# Substitutions in a minibinder against a bacterial RidA family protein

Target, a bacterial RidA family protein: MKIFFFALSIAVGCSTPARAQSVTHIQTQSAGIATGVWVGAKGTPAVYGNTLSQAENAFTKIQTLLKEQGLGMGDIVMMRVYMAADPAMDNKLDFAGMNTAYAKFFGTPEQPNKPARSTVQVAALVAAGALLEVEVQAARSSPSVPTQ

Starting binder: DDARRLPDVVGIDSDNVIWDGGDVKIRQTIEAEGDRLRLTASVGPRASRALRRQAASDLEKLAASLVARFDLEIVEVIYRDGLPTTIVLRPRRS

In silico complex, binder last:
Amino acid sequence: MKIFFFALSIAVGCSTPARAQSVTHIQTQSAGIATGVWVGAKGTPAVYGNTLSQAENAFTKIQTLLKEQGLGMGDIVMMRVYMAADPAMDNKLDFAGMNTAYAKFFGTPEQPNKPARSTVQVAALVAAGALLEVEVQAARSSPSVPTQ
Amino acid sequence: DDARRLPDVVGIDSDNVIWDGGDVKIRQTIEAEGDRLRLTASVGPRASRALRRQAASDLEKLAASLVARFDLEIVEVIYRDGLPTTIVLRPRRS
């Protein structure tokens, strides 16, 4: 598994005033995989926790990455969740765990906006023990129009 | 100038999904071009029909969210095998 950050969190690419609009693409290999508590049994690789804990960590990381762009979770317009079945749940997807984590970040009084959301089941993720990965698209209105 | 009414867009994606003999990754891109946003969805060449339908559905959901939040309108849809793969938006004219 690779973990890397793009050149960081910046990147509103603009040319002259005709380019007040920009699209910033952030790729991270750890956004969907919990980097939380590594709990390994002797002789085994890291354990990332259950679906709930991994989802909380993924959403927290996304929130941090968005914040570096001046955005919040309410600016998310589309979310895609890739989920793997959990061996600890008889190889079932833990939708309830994911939704419990989701509800901490979306549809709250403090952050009432919910993105469009879809879920794709996958056979596995790259890291052993990973149970979900999250991708988002976020958007905001440009707060001012450049003058010419 | 309608280009000034387009939202700023940020995507956060991942490439940690395991290849399982066919692509399971859905790739979405959003590109600004003049006064338009071009939304594109793609899947790998071996992707199942179900994954292609999911990609199309995700693209439609993205377009609908942008239309509603930023007062945009759809001006073009490109289909492949009966499924949308590109949706072009612009600010709604009044």

All structures and binding outcomes here were computed, not measured.

## Ala3Leu + Arg69Phe

The binder's Ala3, in a loop, grazed target Gln21. Its Arg69, in the first helix, hydrogen-bonded to the backbone of target Gly74 and Ile76 and lay against Val77. With Ala3Leu + Arg69Phe, predicted binding came out far weaker than for the parent, the best design so far, which was kept.

Leu3 found no stable partner, and Phe69 retained only the Val77 contact. Binder Arg4 and Lys61 also lost their packing on target Val145 and Met78. The rigid ring may have fitted poorly, but neither substitution was tested alone.

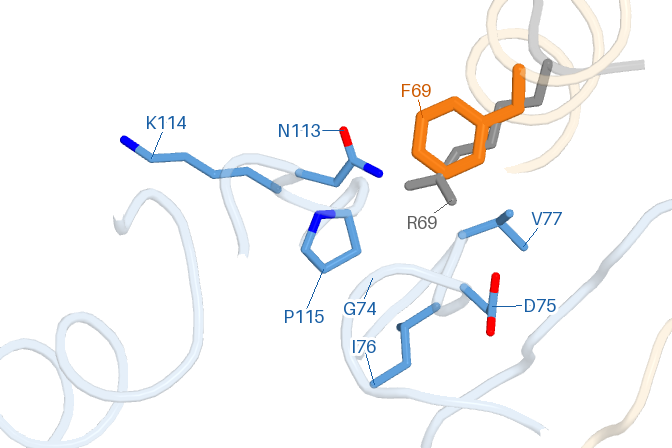
Arg69Phe near target Gly74, Ile76 and Val77, with the old side chain gray, the new one orange and target residues blue. Throughout, dashed lines are the polar contacts of just the one model drawn; the discussion ignores those that don't recur across predictions.

## Ile12Thr + Leu66Trp

Binder Ile12, in the first strand, nestled among target Ile26, Leu65, Leu66 and Val136 and paired with the Val136 backbone. The binder's own helical Leu66 only brushed target Val77 and Ala139. Edited by Ile12Thr + Leu66Trp, the binder was predicted to bind far less strongly, and the parent stayed.

The variant could not be placed reliably on the target. Threonine may have been too small and polar for the hydrophobic pocket, or tryptophan too bulky for its site.

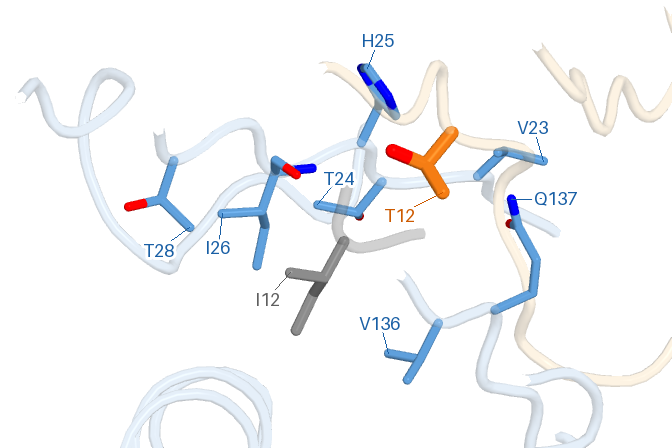
Ile12Thr near target Ile26 and Val136, with the variant overlaid on the parent's pose.

## Gln28Phe

Gln28, in the binder's second strand, hydrogen-bonded to target Arg80 and rested against it. Following Gln28Phe, the binder was expected to bind more tightly, and this variant became the parent.

Phe28 packed against both Arg80 and Gln137. An aromatic face can lie along the flat ends of arginine and glutamine side chains, which probably outweighed the lost hydrogen bond.

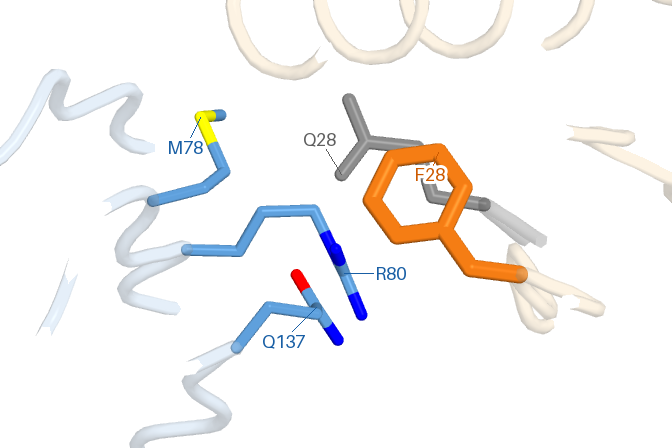
Gln28Phe among target Met78, Arg80 and Gln137.

## Asp8Ser

Asp8, in the binder's first strand, paired with the backbone of target Arg140 and both touched and hydrogen-bonded to Ser142. The prediction for Asp8Ser was essentially unchanged binding, so the parent stayed.

Ser8 preserved the Arg140 pairing and bonded to Ser142 through its backbone. The main chain seemed to do most of the work here.

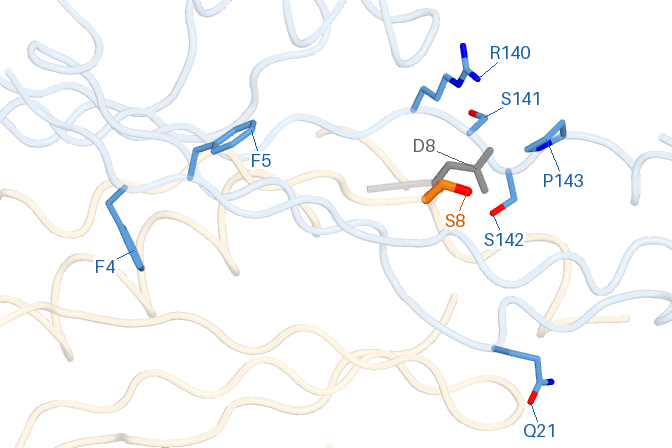
Asp8Ser beside target Arg140, Ser141 and Ser142.

## Asp35Pro + Arg93Glu

Binder Asp35 and Arg93 lay in loops without lasting target contacts. The model suggested that Asp35Pro + Arg93Glu left affinity about where it was, and neither was kept.

The new residues also stayed clear of the target, which probably explained why a stiffer loop and a reversed charge mattered so little.

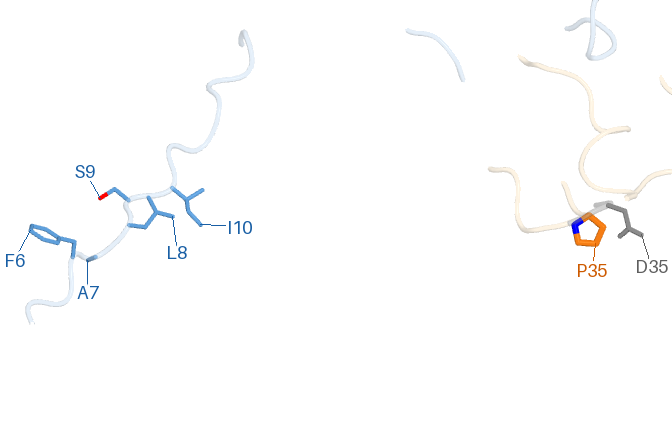
Asp35Pro, shown with target residues Phe6 to Ile10.

## Gly11Thr + Ala32Gln

Gly11, in the binder's first strand, formed backbone hydrogen bonds with target Thr24 and Ile26, while Ala32, in the second, had no regular partner. Predicted binding after Gly11Thr + Ala32Gln was better than the parent's, and both were carried forward.

Thr11 kept the pairing, packed against target His25 and Gln137, and hydrogen-bonded to Gln137. Gln32 reached target Arg19 and hydrogen-bonded to Ser22. The pose shifted, bringing binder Asp13 against target His25. Threonine favors strands more than glycine does and offers a hydroxyl, a plausible benefit, although its share was not isolated.

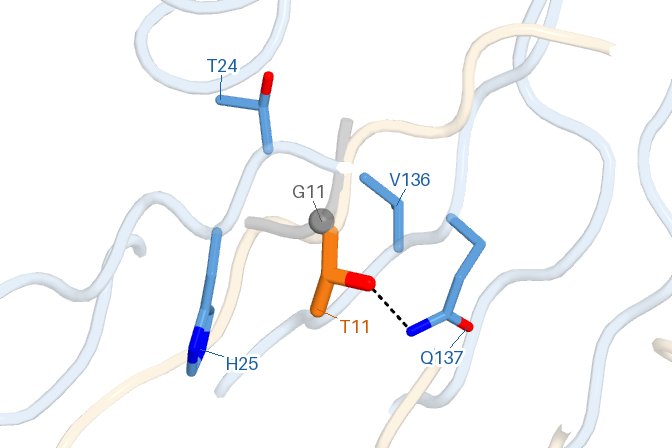
Gly11Thr near target Thr24, His25 and Gln137.

## Ile26Leu + Gln32Arg

The binder's loop residue Ile26 skimmed target Arg80, Tyr82 and Glu135, and Gln32 contacted target Arg19 and Ser22. With Ile26Leu + Gln32Arg, computed binding came out about equal to that of the parent, which was retained.

Leu26 remained peripheral. Arg32 gave up the glutamine's contacts and only brushed target Ala20, Val23 and Ser142. Those contacts thus looked dispensable, though new ones from binder Ser14 to target Glu133 and Glu135 may have compensated.

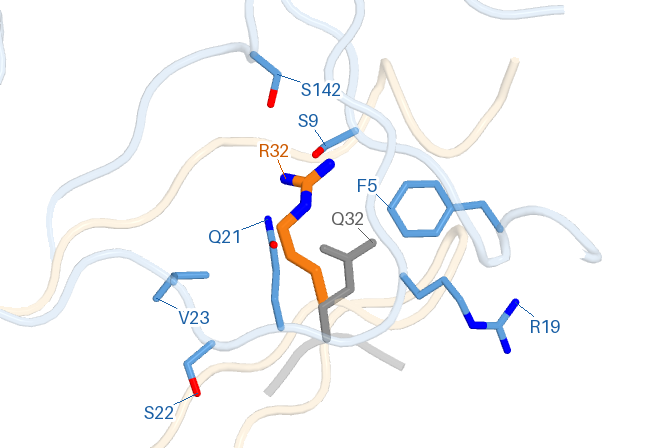
Gln32Arg near target Arg19, Ser22 and Val23.

## Val9Ile

Val9, in the binder's first strand, paired with the backbone of target Ser22 and Thr24. Carrying Val9Ile, the binder was predicted to bind about as strongly, and the parent stayed.

Ile9 held both pairings and added packing on target Ala139. Both residues are beta-branched and suit strands, so the essential geometry probably survived.

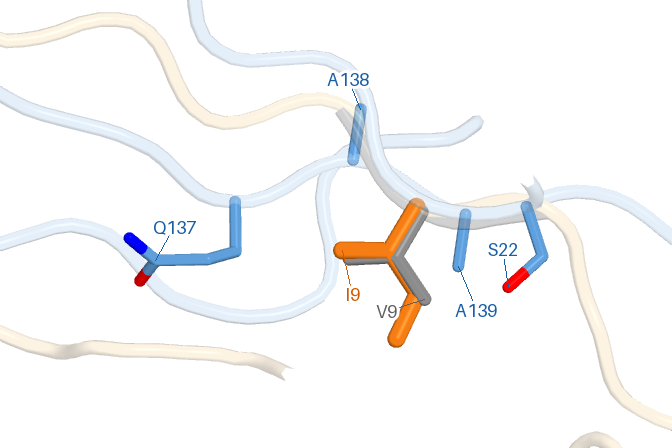
Val9Ile near target Ser22, Ala138 and Ala139.

## Asp15Tyr + Lys61Tyr

Binder Asp15, in a loop, touched target Gln27 and Gln29 and paired with the Thr28 backbone. Helical Lys61 lay on target Met78 and hydrogen-bonded to the Arg117 backbone. Following Asp15Tyr + Lys61Tyr, the binder was expected to bind about as tightly as the parent, which remained in place.

Tyr15 kept the aspartate's contacts and added packing on Thr28, while Tyr61 exchanged the lysine's for target Ala116. Gains and losses may have cancelled.

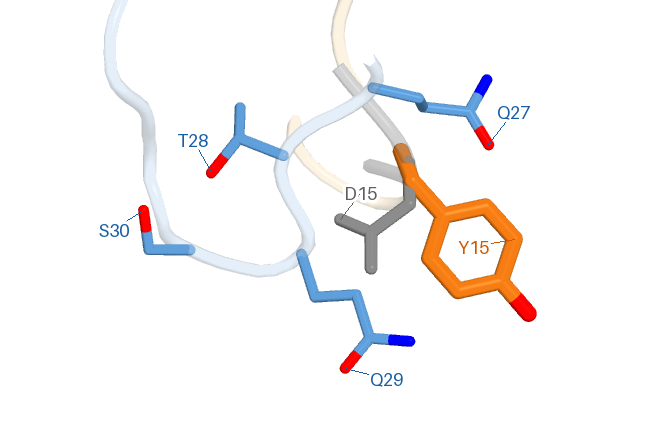
Asp15Tyr beside target Gln27, Thr28 and Gln29.

## Ile18Arg + Asp20Ser

In a binder loop, Ile18 packed against target Tyr82, Val122 and Leu125, and Asp20 grazed Ala123. Binding was predicted to be little changed by Ile18Arg + Asp20Ser, and the pair was set aside.

Arg18 merely brushed target Val126, and Ser20 stayed marginal. Binder Val24 now contacted Val122, perhaps offsetting the lost hydrophobic packing.

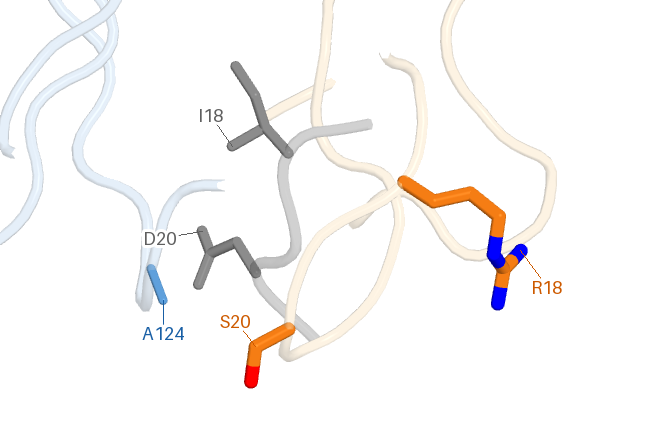
Ile18Arg + Asp20Ser near target Ala124, with the parent overlaid on the new pose.

## Pro7Phe + Gln32Leu

The binder's Pro7, just before the first strand, lightly touched target Arg19, Ala139, Arg140 and Ser142. Gln32 met target Arg19 and Ser22. The model suggested that Pro7Phe + Gln32Leu left affinity lower than before, so the parent was kept.

Phe7 paired with the Ser22 backbone and packed on target Ser141, and Leu32 lay against Gln21, Ser22 and Val23. However, binder Thr11 lost its hydrogen bond to Gln137, and Asp8 lost its packing. The new contacts may have disturbed the strand's seating, with either substitution responsible.

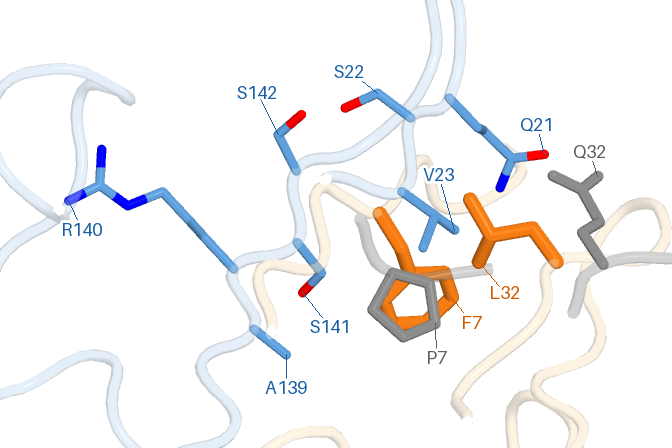
Pro7Phe + Gln32Leu near target Gln21, Ser22, Val23 and Ser141.

## Val9Tyr + Arg27Ile

Binder Val9 paired with target Ser22 and Thr24, while Arg27, in the second strand, made glancing contact with target Gln27. Predicted binding after Val9Tyr + Arg27Ile was far worse than the parent's, and both were discarded.

Tyr9 packed on target Ala139 but lost both backbone pairings, and Ile27 had no stable partner. The pose moved, and binder Asp13 lost its hydrogen bond to target His25. Since isoleucine had been tolerated at position 9, the larger ring may have pried the strands apart, though Arg27Ile could have contributed.

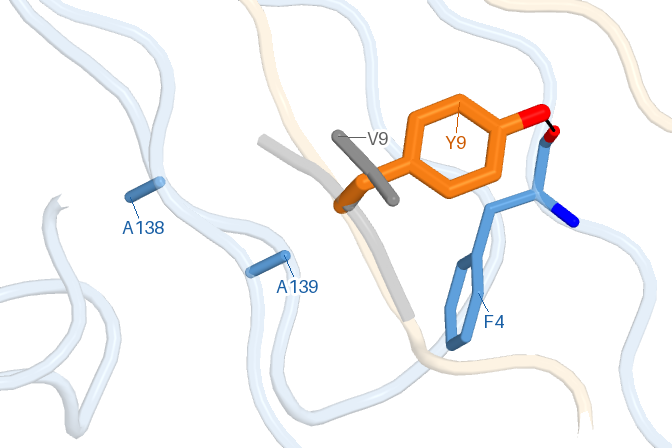
Val9Tyr near target Ala138 and Ala139, with the parent overlaid on the new pose.

## Asp15Glu + Phe28Tyr

Binder Asp15 contacted target Gln27, Thr28 and Gln29, and Phe28 lay on target Arg80. With Asp15Glu + Phe28Tyr, modelled binding came out about level with the parent, which stayed.

Glu15 only skimmed Gln29, whereas Tyr28 preserved the Arg80 packing. This suggested that position 15 contributed little and that either ring could serve at 28.

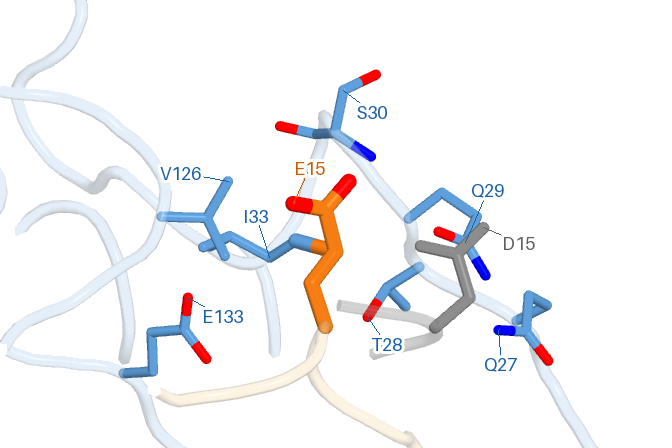
Asp15Glu near target Gln27, Thr28 and Gln29.

## Asp8Ser in the Thr11, Gln32 parent

In this parent, binder Asp8 formed a salt bridge with target Arg19, touched Ser22 and Ser142, and paired with Arg140. Edited by Asp8Ser, the binder was predicted to bind about as strongly, and aspartate was retained.

Ser8 kept only the backbone pairing with Arg140. As before, the side chain appeared optional, perhaps because a salt bridge open to water adds little.

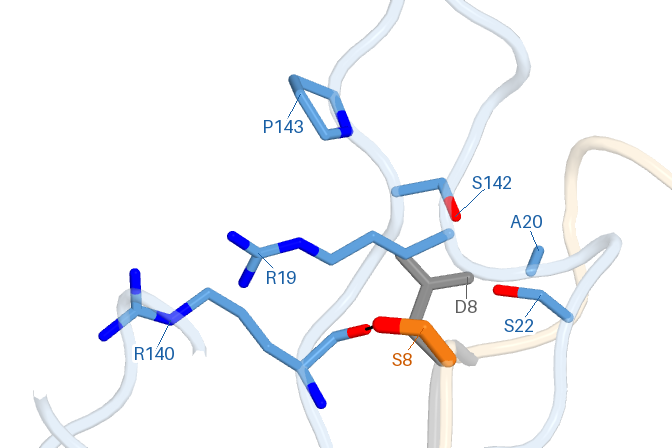
Asp8Ser near target Arg19, Ser22, Arg140 and Ser142.

## Ile26Met + Arg69Ile

Binder Ile26 lightly touched target Arg80, Tyr82 and Glu135. Arg69 hydrogen-bonded to the target's Gly74 backbone and lay on Val77. Following Ile26Met + Arg69Ile, the binder was expected to bind about as tightly, and the parent stayed.

Met26 packed on Tyr82, and Ile69 kept Val77 without the hydrogen bond. Losing arginine's backbone bonding was therefore unlikely to explain the large drop with Ala3Leu + Arg69Phe by itself.

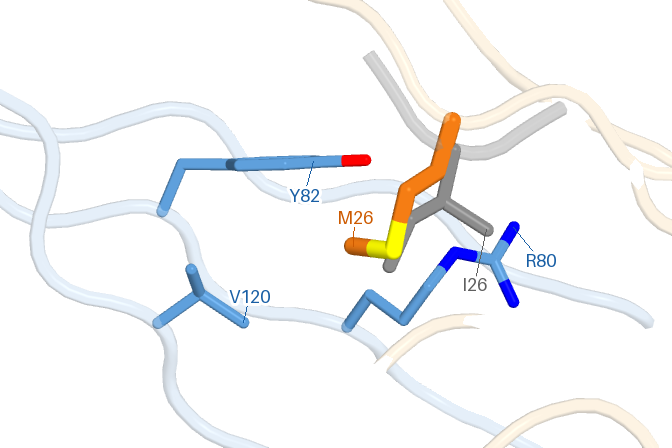
Ile26Met near target Arg80, Tyr82 and Val120.

## Leu6Phe + Phe28Tyr

The binder's loop residue Leu6 hydrogen-bonded through its backbone to target Arg19, and Phe28 rested on target Arg80. Leu6Phe + Phe28Tyr was predicted to weaken binding greatly, and the parent was kept.

Phe6 bonded to target Ser142 instead, while Tyr28 stayed on Arg80. The pose shifted, and binder Val9 lost its pairing with target Ser22. Because Tyr28 had been tolerated alongside Glu15, Phe6 was the likelier cause, possibly by displacing the start of the strand.

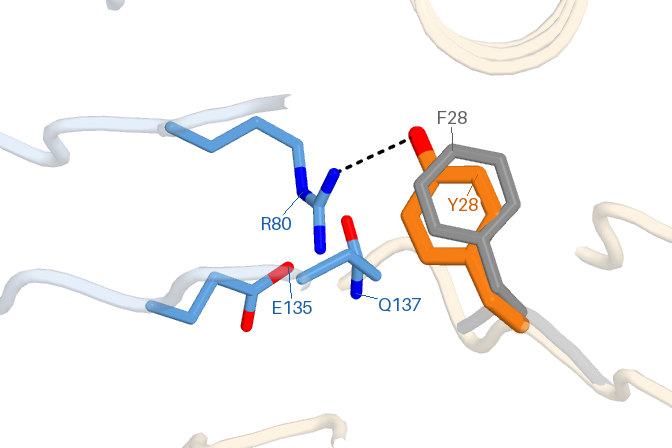
Phe28Tyr near target Arg80, Glu135 and Gln137, with the parent overlaid on the new pose.

## Ser14Gly

Ser14, ending the binder's first strand, hydrogen-bonded to target Glu133. The model suggested that Ser14Gly left affinity about where it was, so serine stayed.

Gly14 bonded to Glu133 through its backbone, apparently standing in for the hydroxyl, although binder Asp15 lost its pairing with target Thr28.

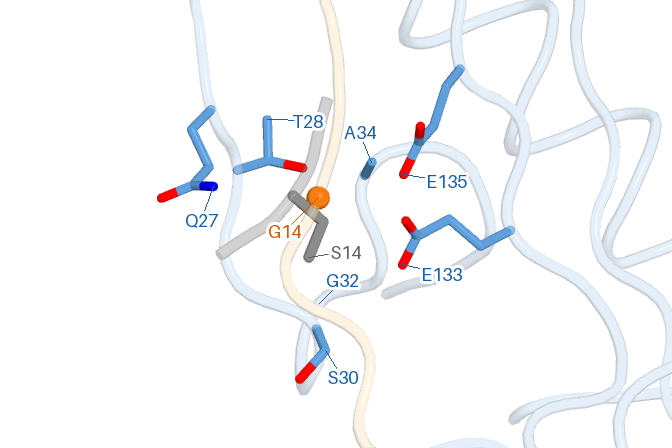
Ser14Gly near target Thr28, Glu133 and Glu135.

## What the predictions favor

The best design carried Gly11Thr, Gln28Phe and Ala32Gln. Its modelled interface was confident, and its predicted binding far exceeded that of the start.

Final binder: DDARRLPDVVTIDSDNVIWDGGDVKIRFTIEQEGDRLRLTASVGPRASRALRRQAASDLEKLAASLVARFDLEIVEVIYRDGLPTTIVLRPRRS

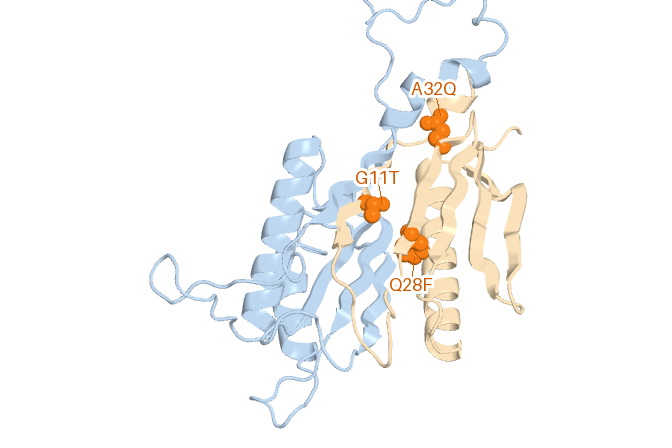
The final complex, with the target pale blue, the binder pale orange and side chains that differ from the start as orange spheres.

The predictions favored a binder strand, residues 8 to 13, paired with target Ser22 to Thr28 on one side and Val136 to Arg140 on the other. The best design had a compact branched residue at 9, hydrophobic Val10 and Ile12 against target Ile26 and its neighboring helix, and Thr11 facing His25 and Gln137. An aromatic ring at 28 against target Arg80 gave the only predicted gain traced to a single substitution. The binder's first helix covered target Val77 and Met78, with Asp58, Leu62, Ser65 and Phe70 contributing contacts that were never varied.

Binder positions 8, 14, 15, 18 and 26 tolerated the replacements tried, and 32 accepted arginine as well as glutamine. The predictions argued for caution with aromatic residues at 6, 7 and 9, a polar residue at 12, and bulky rings at 66 and 69, although each was tested only alongside another substitution. Extra side-chain contacts did not pay when the strand lost its backbone pairing.